Mutating a nanobody against an anti-sigma factor antagonist

The target is an anti-sigma factor antagonist from Bacteroidota.

Target sequence: MNFSFTQNKSAHVTVFFLQGRLMEKHHATALINEIENALANGCNKFILNLEKLEYLNSTGLGVLISLYTKIRNHSGELILSNISEPVKKLILISKLNSVFTIIENTDDAKKYFQTKPIS

Starting nanobody, numbered sequentially along the chain: QVQLQESGGGLVQAGGSLRLSCAASGGDLEPLVMAWFRQAPGKAREFAAGINSVRGYTDYEDSVKGRFTISRDNAKNTMYLQMNSLKPEDTAVYYCAATVLNYPGPLSRRSIYDYWGKGTQVTVSS

All structures and binding changes described here are computed, and none has been confirmed by measurement.

We begin with P104L in the binder's CDR3 loop, where proline rests against target T101, I103 and Y112. Predicted binding moves sharply upward, and this becomes the working design. Leucine keeps those neighbours and adds a backbone-to-backbone hydrogen bond with target I102, in a strand. Proline has no amide hydrogen to donate, so replacing it probably lets the loop pair better with that strand, outweighing the hydrogen bonds lost by binder R55 and N102.

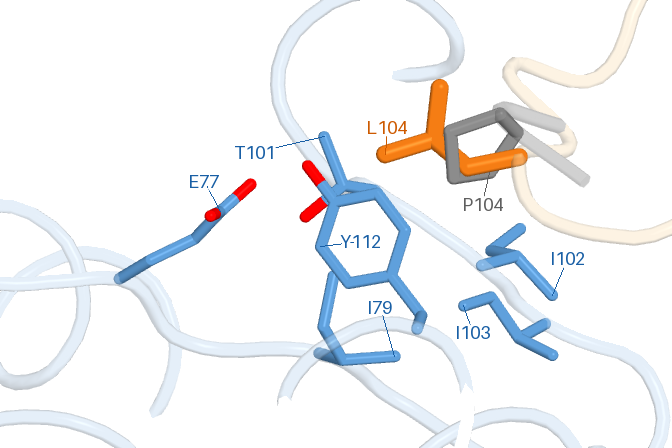
P104L, with the old side chain in gray, the new one in orange, and target residues including T101, I102, I103 and Y112 in blue. Dashes in these pictures mark polar contacts in a single prediction; the description keeps to bonds found in a majority of the models.

Next comes L101D, at a CDR3 leucine lying against target K88, L92 and I102. The prediction: a much worse binder, so leucine stays. The complex cannot be modelled with confidence, leaving no new contacts to read. A plausible cause is the cost of burying a charge among nonpolar side chains.

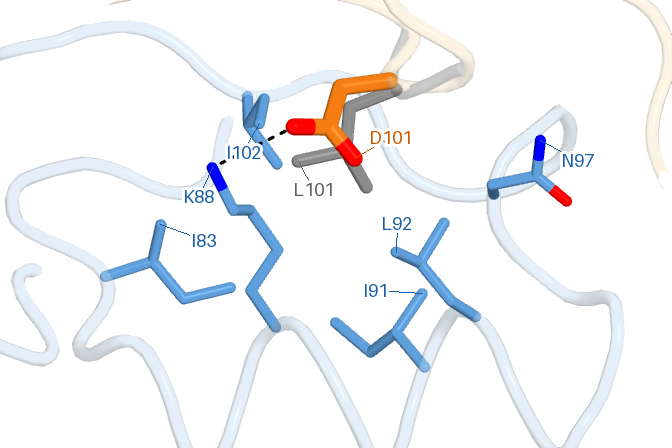
L101D beside target K88, I91, L92 and I102.

V100L changes the adjacent CDR3 valine, which touches target L92 and hydrogen-bonds through its backbone to target N97. What it produces is tighter predicted binding, and it is carried forward. Leucine makes the same contacts, while binder N102 regains a hydrogen bond to the backbone of target S98 and binder D114 loses its salt bridge to target K88. Leucine branches farther from the backbone than valine, which may fit better here.

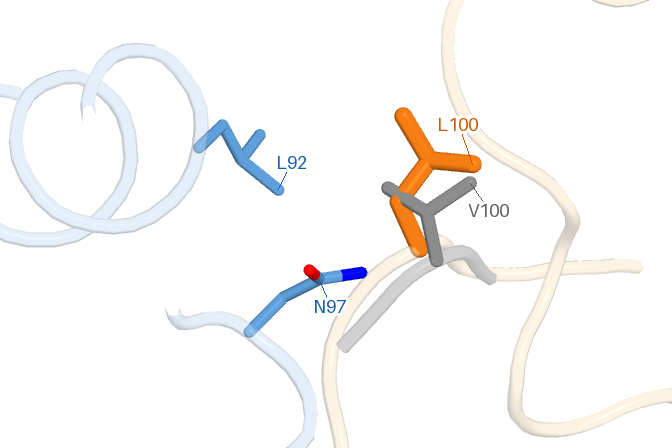
V100L with target L92 and N97.

L101N returns to the binder leucine that meets target K88, L92 and I102. Put simply, the binder is expected to stick far less tightly, and the mutation is dropped. Asparagine reaches only I102 of that group, and binder R109 loses its salt bridge to target E104. Since asparagine is neutral and near leucine in size, the likely problem is its polarity.

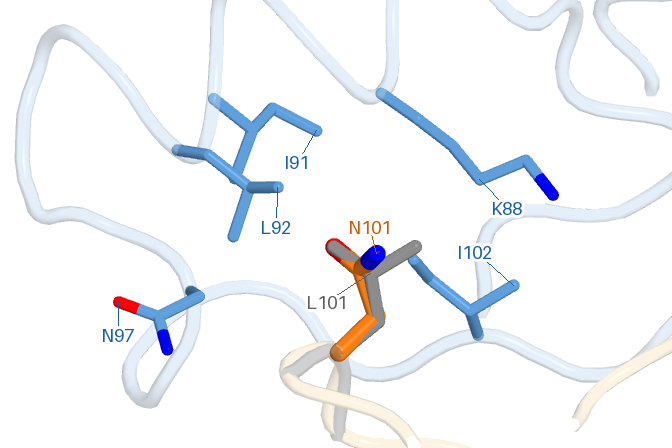
L101N among target K88, L92, N97 and I102.

Farther along CDR3, R109I replaces an arginine that forms salt bridges with target E104 and D108. When it is introduced, the modelled complex is weaker, so arginine remains. Isoleucine still touches target E104 but cannot pair with either charge, and binder Y103 loses contact with target I103. This acidic patch seems to prefer a polar partner.

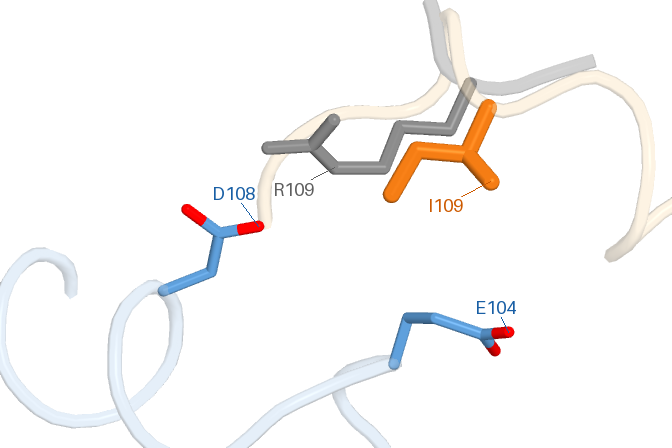
R109I near target E104 and D108.

Y103I alters a CDR3 tyrosine that hydrogen-bonds to target K88 and leans on target I102 and I103. Predicted binding stays about level, and the working design is unchanged. Isoleucine retains only the I102 contact, while binder D114 recovers its salt bridge with target K88. The ring and hydroxyl appear dispensable when another substantial nonpolar side chain takes their place.

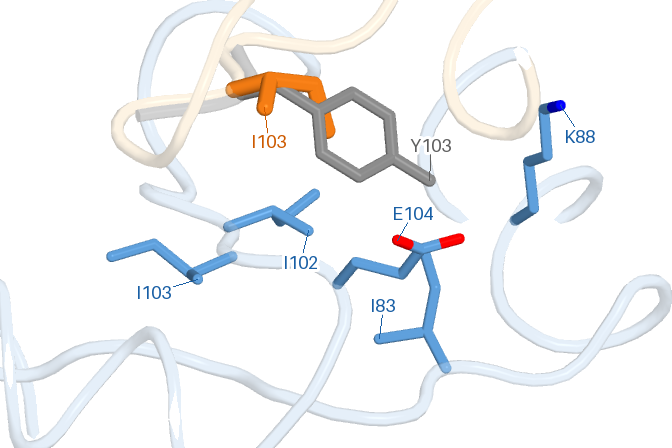
Y103I with target K88, I102, I103 and E104.

L100I swaps in an isomer of the binder leucine that contacts target L92 and bonds through its backbone to target N97. The computed result: a far worse binder, and leucine is kept. Both contacts persist, and only the hydrogen bond from binder N102 to target S98 goes, which hardly explains so large a drop. Isoleucine, like valine, branches at the beta carbon, and the loop may accommodate that shape poorly.

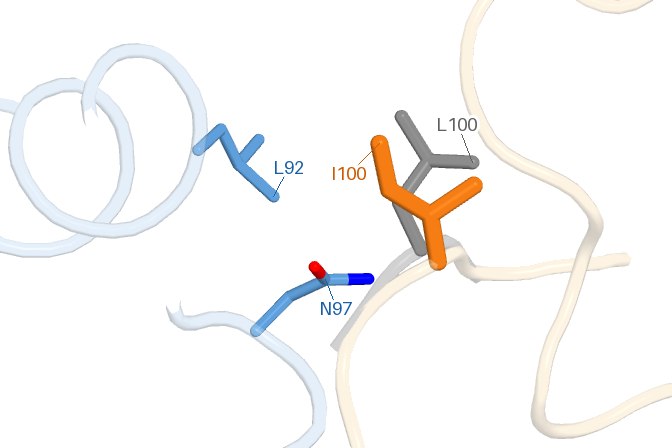
L100I next to target L92 and N97.

In the next round, S111D replaces a CDR3 serine that hydrogen-bonds to target E104. This produces weaker predicted binding and is set aside. Aspartate puts a negative charge close to that glutamate, and binder N102 again loses its bond to target S98. Trading a hydrogen bond for repulsion is the probable cause.

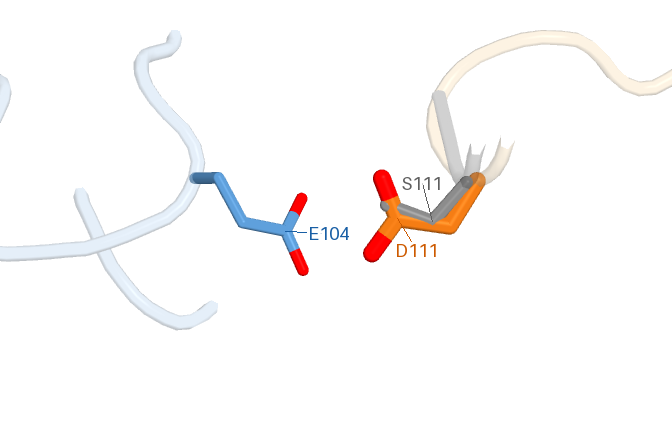
S111D beside target E104.

Y103A revisits the binder tyrosine that engages target K88, I102 and I103. In plain terms, the binder is predicted to hold on much less tightly, so tyrosine stays. Alanine only grazes target I102. Binder N102 trades its bond to target S98 for one to target N97, and binder D114 pairs with target K88, without making up the loss. Read alongside the tolerated isoleucine, this suggests that the position needs nonpolar bulk.

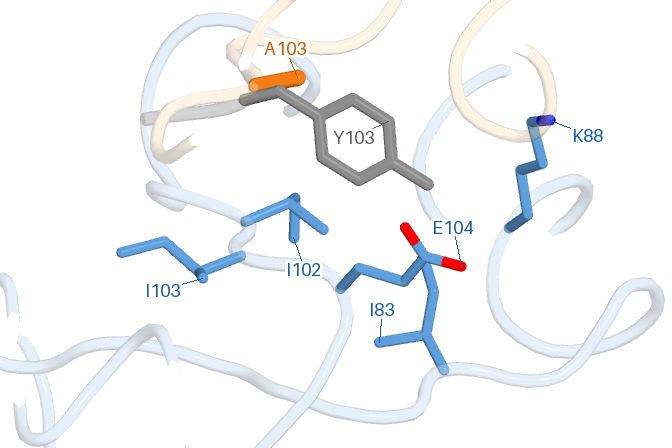
Y103A among target K88, I102, I103 and E104.

L100D puts aspartate where the binder's leucine touches target L92 and makes its backbone bond to target N97. With it in place, the computed complex is far weaker, and the working design stands. The backbone bond survives, but the L92 contact disappears. Lost packing may contribute, as may a short side chain that holds its charge close to the backbone, where water could have poor access.

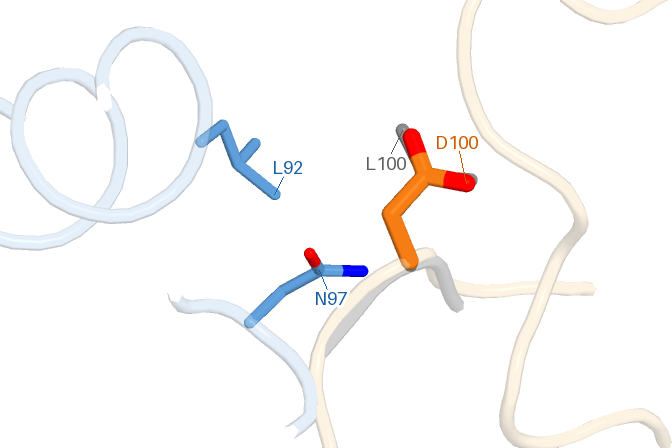
L100D with target L92 and N97.

G105Y changes a CDR3 glycine that only brushes target I103 and Y112. The direction of predicted binding is upward, and the mutation joins the working design. Tyrosine lies against target I103, K111 and Y112, while binder Y103 takes over from binder R109 in packing against target E104. The ring probably helps by covering a surface between strand and helix that glycine leaves open.

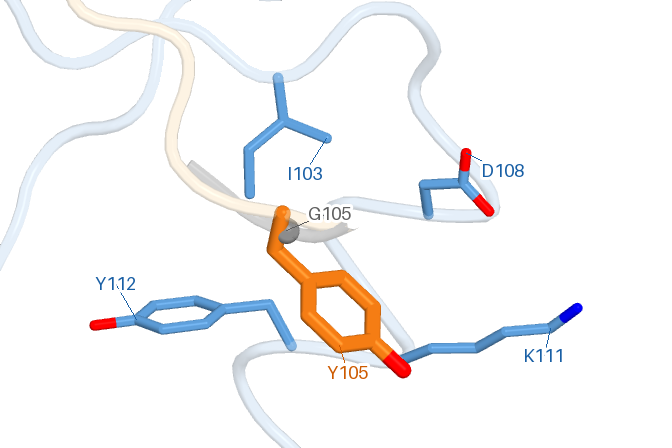
G105Y beside target I103, D108, K111 and Y112.

L101G removes the binder side chain that sits against target K88, L92 and I102. The prediction: a worse binder, so the mutation is not kept. Glycine makes only glancing contact with target K88 and I102. Elsewhere, binder V54 meets target S98 and binder T99 bonds to target K88, but binder D114 approaches the like charge of target E85. As with aspartate and asparagine, losing leucine's hydrophobic packing is the likely cost.

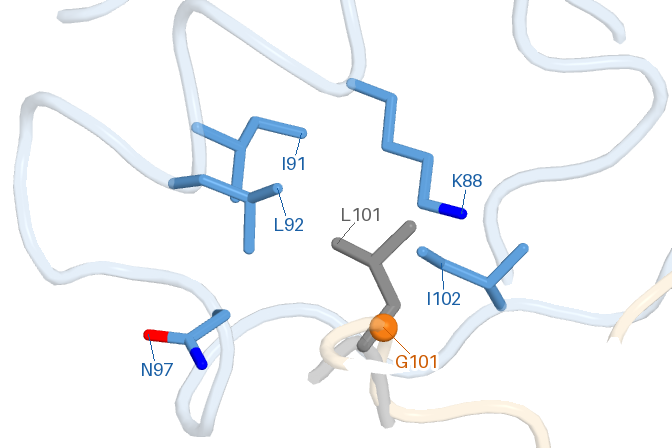
L101G with target K88, I91, L92 and I102.

L100E places glutamate at the binder position that touches target L92 and bonds to target N97. What it yields is essentially unaltered binding in the model, and leucine remains. Glutamate keeps the backbone bond and loses the L92 contact, just as aspartate does, so that contact alone cannot account for aspartate's result. Perhaps the longer side chain carries its charge out toward water while also avoiding beta branching.

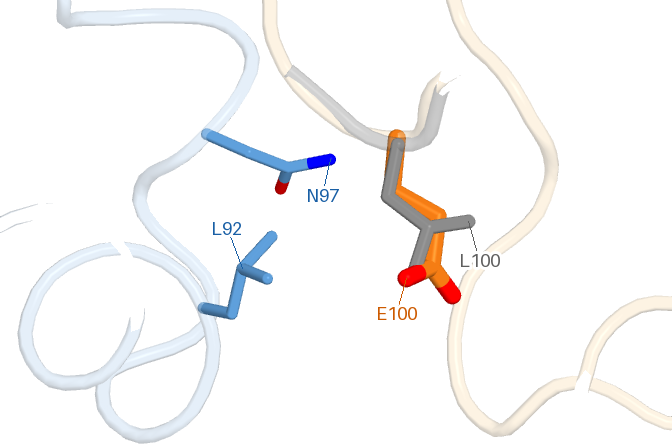
L100E near target L92 and N97.

In CDR1, L29R replaces a leucine resting on target L92 and K95. Put simply, the binder is expected to stick about as well as before, and the working design keeps leucine. Arginine hydrogen-bonds to target N97 and to the backbone of target L92. These polar contacts appear to repay roughly what the lost packing costs.

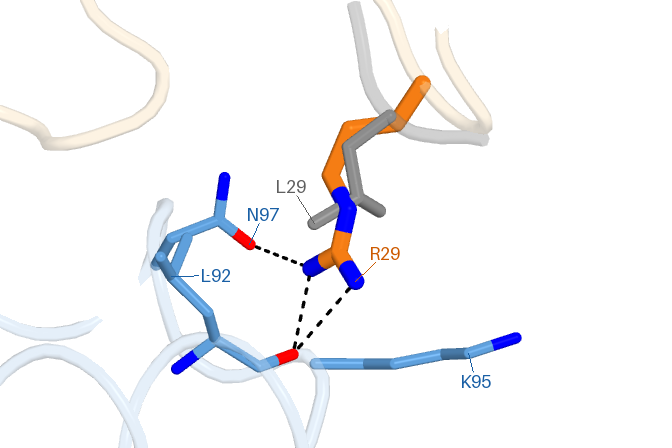
L29R with target L92, K95 and N97.

L104F changes the CDR3 leucine that touches target T101 and Y112 and pairs with the backbone of target I102. When it is introduced, the predicted complex is weaker, so leucine is retained. Phenylalanine keeps all these contacts, but binder R55 shifts its hydrogen bond from target Y112 to target T101. The contacts offer no clear explanation, though the larger ring may crowd the site.

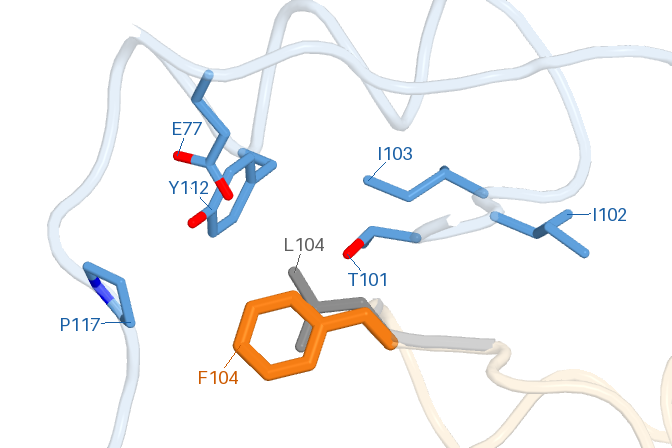
L104F among target E77, T101, I102 and Y112.

Y105E replaces the binder tyrosine lying across target I103, K111 and Y112. Computed binding moves downward, and tyrosine stays. Glutamate touches only Y112 of these and forms no salt bridge with target K111. This supports the inference that the site rewards broad packing more than a complementary charge.

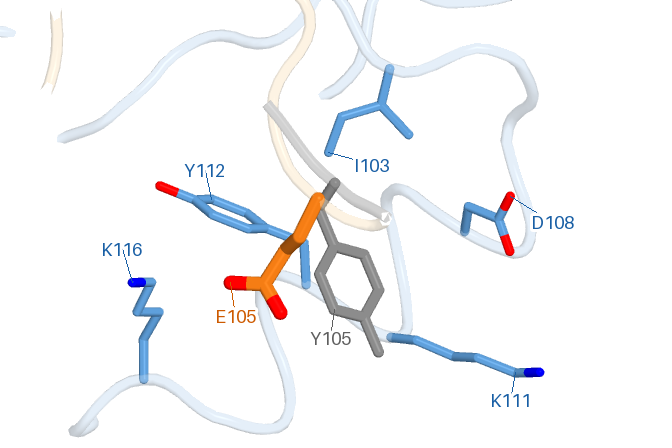
Y105E beside target I103, D108, K111 and Y112.

R109N alters the binder arginine whose contact is now a salt bridge with target D108. The prediction: no real change in binding, so arginine is kept. Asparagine hydrogen-bonds to target E104 instead. Taken with the isoleucine result, this suggests that a polar contact with the acidic patch matters, while a positive charge is optional.

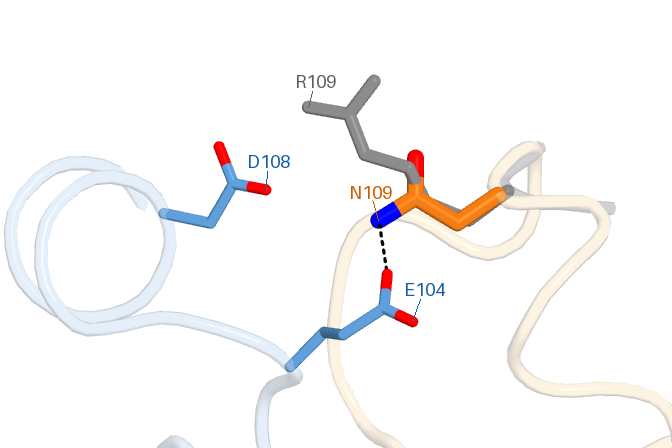
R109N with target E104 and D108.

The best design overall carries V100L/L104/Y105 in CDR3, from the mutations V100L/P104L/G105Y. It is predicted to bind far better than the starting nanobody, and its interface is modelled with confidence.

Final sequence: QVQLQESGGGLVQAGGSLRLSCAASGGDLEPLVMAWFRQAPGKAREFAAGINSVRGYTDYEDSVKGRFTISRDNAKNTMYLQMNSLKPEDTAVYYCAATLLNYLYPLSRRSIYDYWGKGTQVTVSS

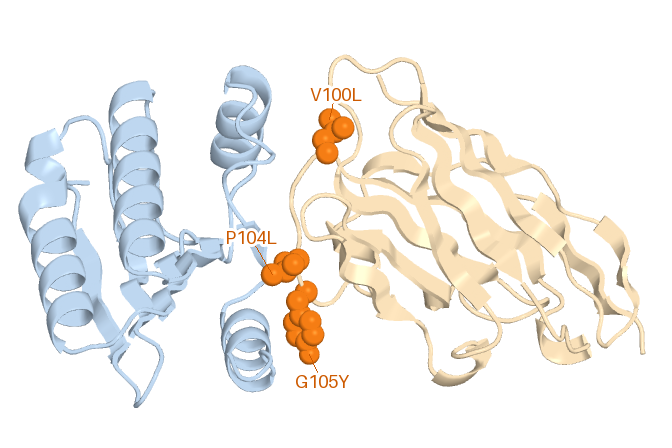
The whole final complex, with the target in pale blue, the binder in pale orange and the side chains that differ from the start as orange spheres.

The predictions favor a CDR3 that runs along the target's T101 to I103 strand, with binder N102 and L104 bonding to the backbone of target I102 and nonpolar side chains covering the surface around it. At binder position 104, leucine is preferred to both proline and phenylalanine. Binder position 101 wants leucine against target K88, L92 and I102, position 103 needs bulk such as tyrosine or isoleucine, and position 105 benefits from a tyrosine reaching target I103, K111 and Y112. Binder position 100 accepts leucine or glutamate, and position 29 accepts leucine or arginine.

Near target E104 and D108, the predictions favor polar partners: arginine or asparagine at binder position 109, and serine at 111. On the binder, they argue against beta branching or aspartate at 100, polar residues or glycine at 101, alanine at 103, isoleucine at 109, and a negative charge at 105 or 111.